The target is 6,7-dimethyl-8-ribityllumazine synthase from Archaeoglobus fulgidus.

Target sequence: MEKVKLGMVVAEFNRDITYMMEILGKEHAEFLGAEVSEVIRVPGTFDIPIAVKKMLEKGRVDAVVAIGCVIEGETEHDEIVAQHAARKIMDLSLEYGKPVTLGISGPGMGRIAATERVDYAKRAVEAAVKLVKRLKEYDAEGS

Starting minibinder: MSEEARIKRLFRLYIRTLRYAKKNGGDLKELVKIAEKFIKDYIPKSDAKEYYNYFKKKFEEIAQ

All structures and binding outcomes here are computed predictions, and none has been measured.

Problem: Only mutations that improve binding fit the budget. Does Arg9Tyr, in the binder's first helix, qualify?

Solution: It doesn't; predicted binding is flat. Arginine and tyrosine both only graze target Glu116, so little is gained or lost. The starting design remains the template, the best design so far, on which each round builds.

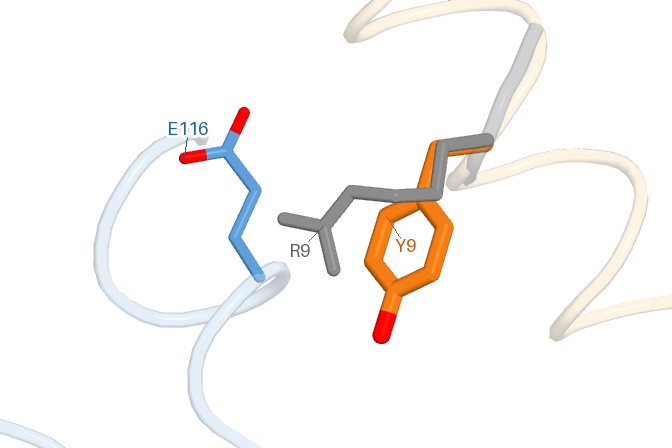
Arg9Tyr beside target Glu116, with the old side chain gray, the new one orange and target residues blue. Each close-up shows one of several predicted models, with close polar atoms joined by dashes; the text goes by what most predictions agree on, which may be fewer bonds.

Problem: How would you describe the impact of Thr17Arg, also in the first helix?

Solution: Strongly negative, the prediction says. Threonine rests against target Met20, Ile23 and Leu24, whereas arginine leaves the binder without a reliable placement. This greasy patch probably cannot accommodate a long, charged side chain. Thr17 stays.

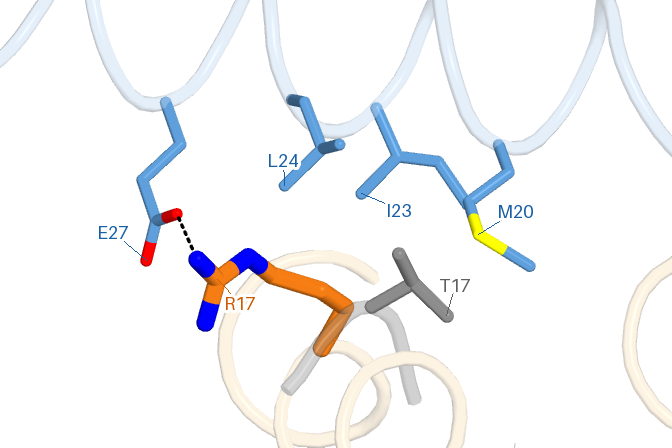
Thr17Arg with target Met20, Ile23, Leu24 and Glu27.

Problem: Would dropping Ile34Glu, in the second helix, mean missing a better binder?

Solution: No, drop it; predicted binding declines steeply. Isoleucine lies against target Asp16 and Tyr19, and with glutamate the model cannot settle on a bound arrangement. Losing nonpolar surface while bringing an acid near that aspartate is a likely cause.

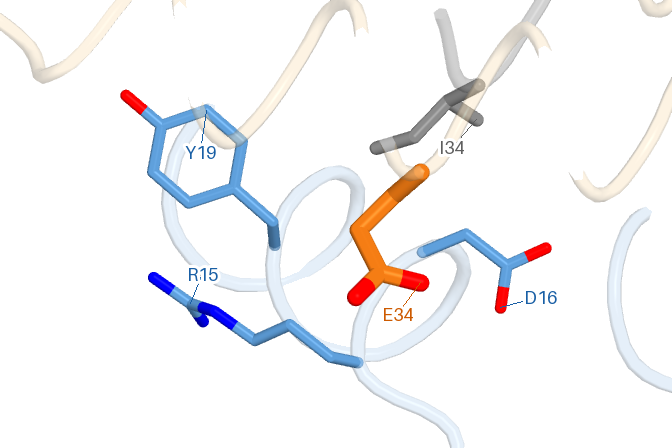
Ile34Glu with target Arg15, Asp16 and Tyr19.

Problem: Does Ile34Met earn a place in the budget?

Solution: It doesn't; predicted binding goes down. Methionine still touches target Asp16 and Tyr19, and contacts elsewhere are both gained and lost, giving no clear explanation. The stiffer, branched isoleucine may simply fit better, and it stays.

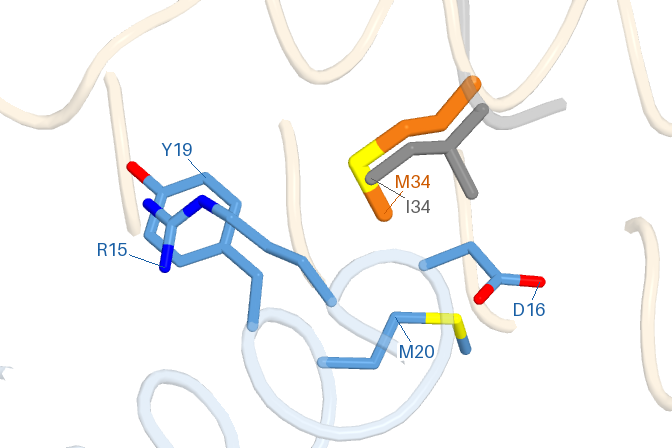
Ile34Met with target Arg15, Asp16, Tyr19 and Met20.

Problem: What impact does Glu30Ala, in the second helix, have on binding?

Solution: Negligible, according to the model. Alanine keeps the contact with target Tyr19 but gives up the packing and salt bridge with target Arg15. That charge pair seems dispensable, as solvent-exposed ones often are. The template is unchanged.

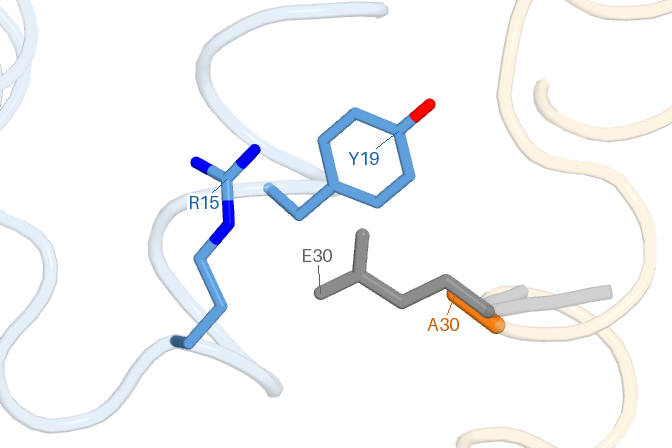
Glu30Ala with target Arg15 and Tyr19.

Problem: If Arg6Lys, in the first helix, leaves the panel, is a better binder lost?

Solution: No; binding is predicted to decline. Lysine preserves the salt bridge to target Glu116 and even adds packing against it, so the contacts don't account for the drop. Arginine's broader charged group may make the better partner, and Arg6 stays.

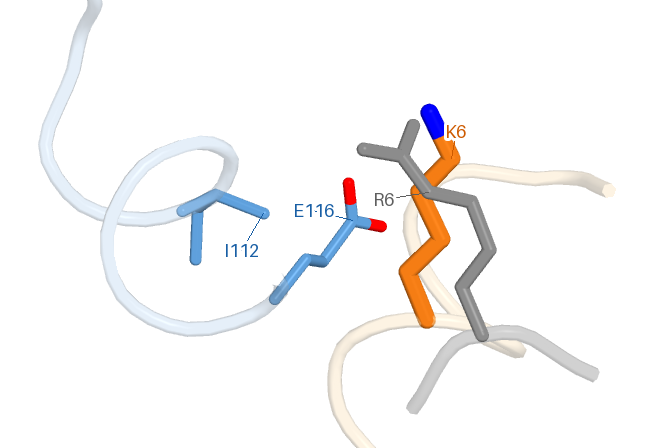
Arg6Lys with target Ile112 and Glu116.

Problem: Does Tyr42Phe, in the second helix, qualify for the budget?

Solution: It qualifies; predicted binding goes up. Tyrosine touches target Arg111 and Ile112, while phenylalanine keeps only Ile112. Elsewhere, binder Arg16 gains contact with target Leu24, and binder Lys23 loses its salt bridge to target Glu30. A ring without a polar hydroxyl plausibly suits the neighboring isoleucine better. Phe42 enters the template.

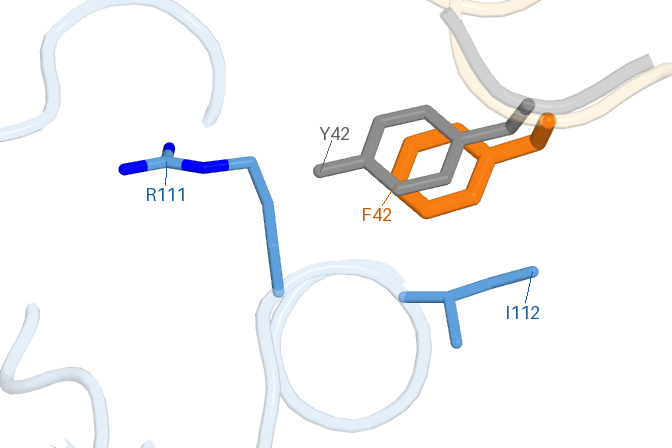
Tyr42Phe with target Arg111 and Ile112.

Problem: How would you describe the effect of Phe38Leu, one turn earlier?

Solution: Positive, the prediction says. Phenylalanine has no consistent target contact, and leucine only brushes target Met20 and Thr115. Around it, binder Ile34 reaches target Met20, binder Lys37 meets target Asp16, and binder Arg9 forms a salt bridge with target Asp119, although the first helix loses some packing. The smaller side chain may let the second helix settle closer. Leu38 joins the template.

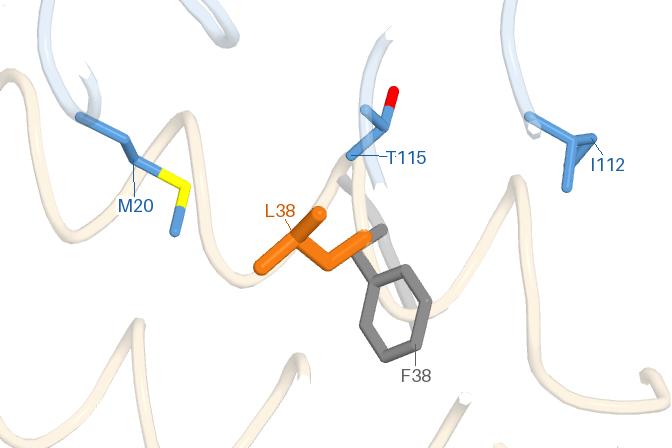
Phe38Leu with target Met20, Ile112 and Thr115.

Problem: Would dropping the neighboring Lys37Tyr mean missing a better binder?

Solution: No, drop it; predicted binding falls. Both residues lie against target Asp16 and Arg111, and tyrosine replaces a like-charge encounter with Arg111 by a hydrogen bond. Binder Asp41 also gains a salt bridge to that arginine, while binder Phe42 loses contact with target Glu116. These contacts look favorable on balance, but a positive charge near the target's Asp16 may matter more.

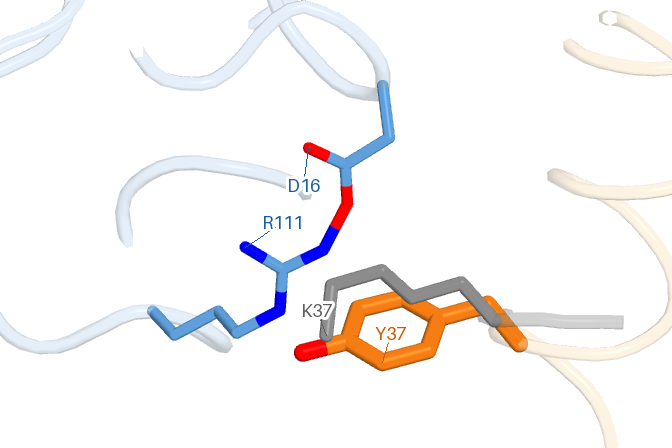
Lys37Tyr with target Asp16 and Arg111.

Problem: Is Leu38Arg worth a share of the budget?

Solution: It isn't; predicted binding goes down sharply. Arginine trades leucine's light touch on target Met20 and Thr115 for a salt bridge to target Asp16, but it also approaches the like charge of target Arg111. Binder Ile34, Lys37 and Phe42 each lose a contact. Bulk and charge probably disturb the local fit, so Leu38 stays.

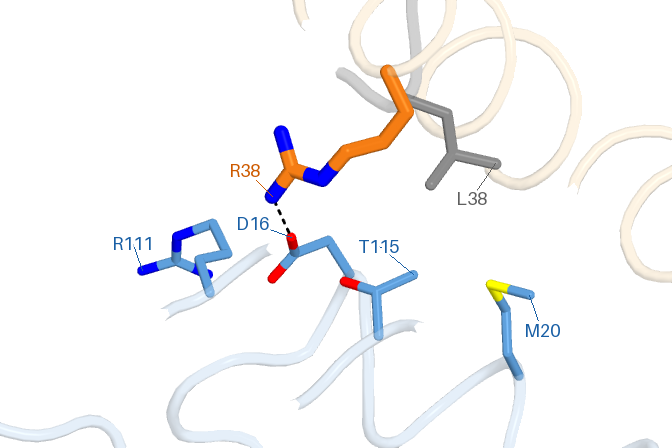
Leu38Arg with target Asp16, Met20, Arg111 and Thr115.

Problem: What is the impact of Arg6Lys on the current template?

Solution: Negative, the model suggests. This time lysine loses the salt bridge and only skims target Glu116, and a new pairing of binder Lys37 with target Asp16 does not compensate. Both rounds at this position favor arginine, perhaps for its reach and hydrogen-bonding capacity.

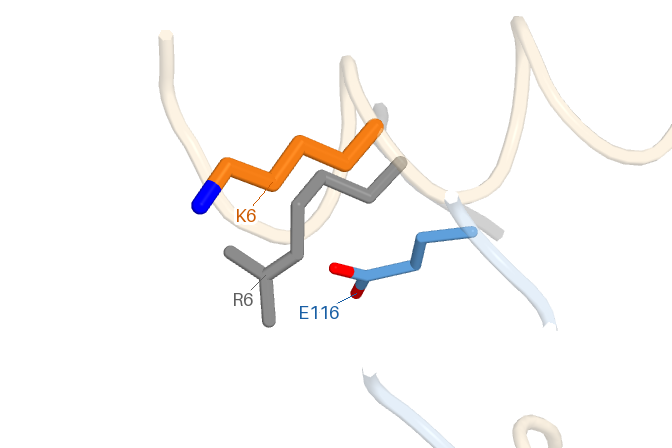
Arg6Lys with target Glu116.

Problem: Would leaving out Thr17Ile mean missing a better binder?

Solution: Yes, keep it; it is predicted to bind better. Isoleucine touches the same target Met20, Ile23 and Leu24 as threonine, with a similar branched shape but no hydroxyl, which likely suits this hydrophobic patch. Binder Leu38 now packs against target Met20 and binder Lys37 pairs with target Asp16, while binder Leu31 loses target Ile23. Ile17 enters the template.

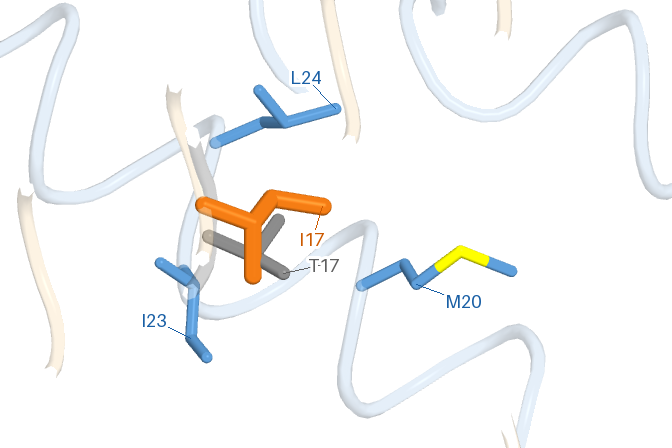
Thr17Ile with target Met20, Ile23 and Leu24.

Problem: Does Ala48Leu, in the third helix, qualify for the budget?

Solution: It doesn't; predicted binding drops steeply. Neither residue holds a contact with the target, yet the interface shifts. Binder Tyr20 gains hydrogen bonds and Leu31 gains packing, while binder Lys23, Asp41 and Phe42 lose contacts. The effect is presumably indirect, with leucine perhaps crowding the binder's own helices. Ala48 stays.

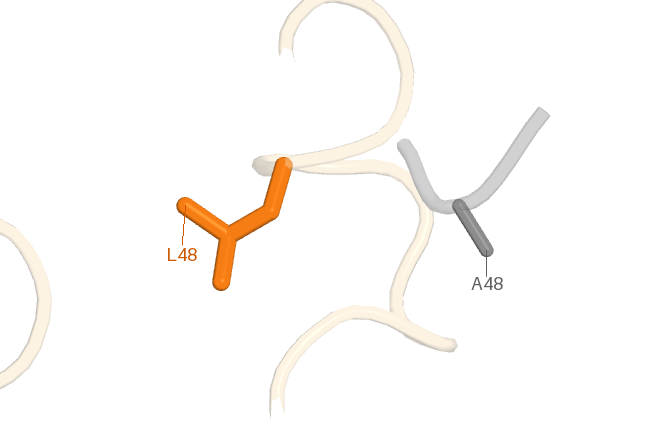
Ala48Leu, with the old binder laid onto the new pose and no target residue near enough to draw.

Problem: How would you describe the impact of Lys37Trp?

Solution: Strongly negative, by prediction. Lysine's salt bridge to target Asp16 disappears, and tryptophan leans instead on target Ile17, Arg111 and Thr115. Binder Ile34, Leu38 and Asp41 each lose a packing partner, despite gains at binder Tyr20 and Leu31. The large ring probably displaces its neighbors as well as removing a useful charge.

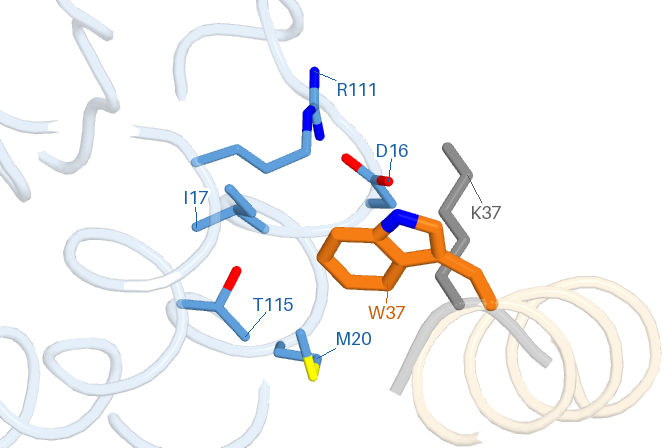
Lys37Trp with target Asp16, Ile17, Met20, Arg111 and Thr115.

Problem: On the current template, would dropping Lys37Tyr cost us a better binder?

Solution: No; predicted binding declines sharply. Tyrosine hardly reaches target Asp16, and binder Asp41 loses contact with target Ile112. The penalty is greater than before, perhaps because lysine now has a salt bridge to give up. Lys37 stays.

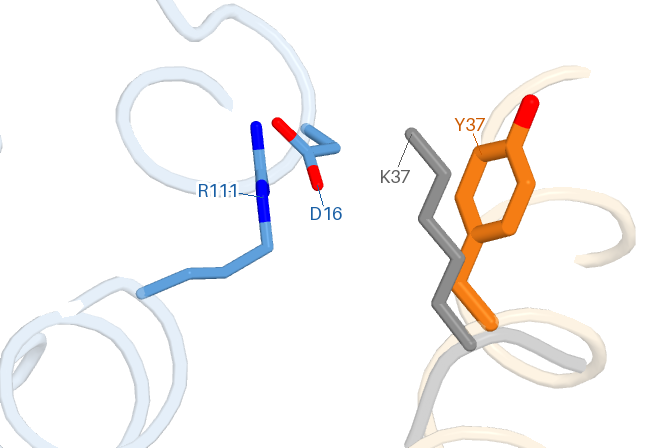
Lys37Tyr with target Asp16 and Arg111.

Problem: Does Tyr20Thr, in the first helix, make the budget?

Solution: It doesn't; predicted binding goes far down. Tyrosine spans target Ile23, Lys26 and Glu27. Threonine adds a hydrogen bond to Glu27 but no longer reaches Lys26. Binder Leu31 regains target Ile23, while binder Lys37, Leu38 and Asp41 lose contacts. The broad ring likely helps seat the whole binder, and Tyr20 stays.

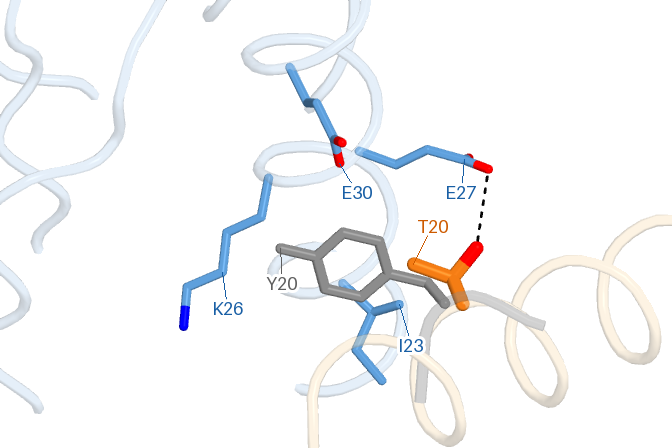
Tyr20Thr with target Ile23, Lys26, Glu27 and Glu30.

The best design overall carries Thr17Ile/Phe38Leu/Tyr42Phe. It has a confidently modelled interface and is predicted to bind far better than the starting design.

Final minibinder: MSEEARIKRLFRLYIRILRYAKKNGGDLKELVKIAEKLIKDFIPKSDAKEYYNYFKKKFEEIAQ

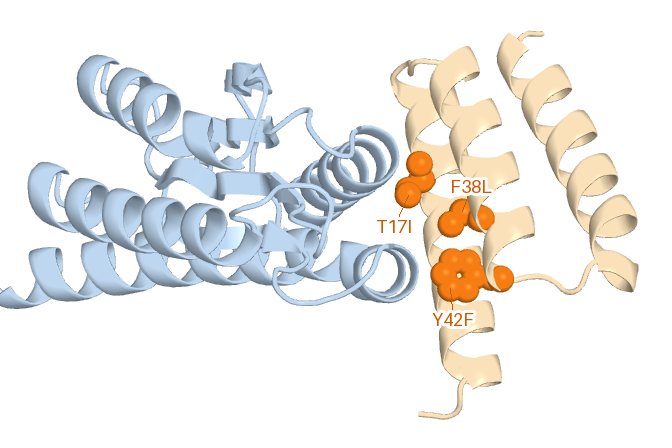
The final complex, with the target pale blue, the binder pale orange and the side chains that differ from the start as orange spheres.

The predictions favor a nonpolar center on this helical target surface. On the binder, that means isoleucine at 17 against target Met20, Ile23 and Leu24, isoleucine at 34 against target Tyr19 and Met20, and leucine at 38 beside target Met20. Rings flank this center, with binder Tyr20 across target Ile23, Lys26 and Glu27, and binder Phe42 on target Ile112, Thr115 and Glu116.

At the edges, the predictions favor binder Arg6 facing target Glu116 and binder Lys37 facing target Asp16, while binder positions 9 and 30 tolerate the mutations tried. They argue against charge at binder positions 17, 34 and 38, aromatic rings at 37, a small residue at 20 and extra bulk at 48, even when such a mutation adds a hydrogen bond or salt bridge.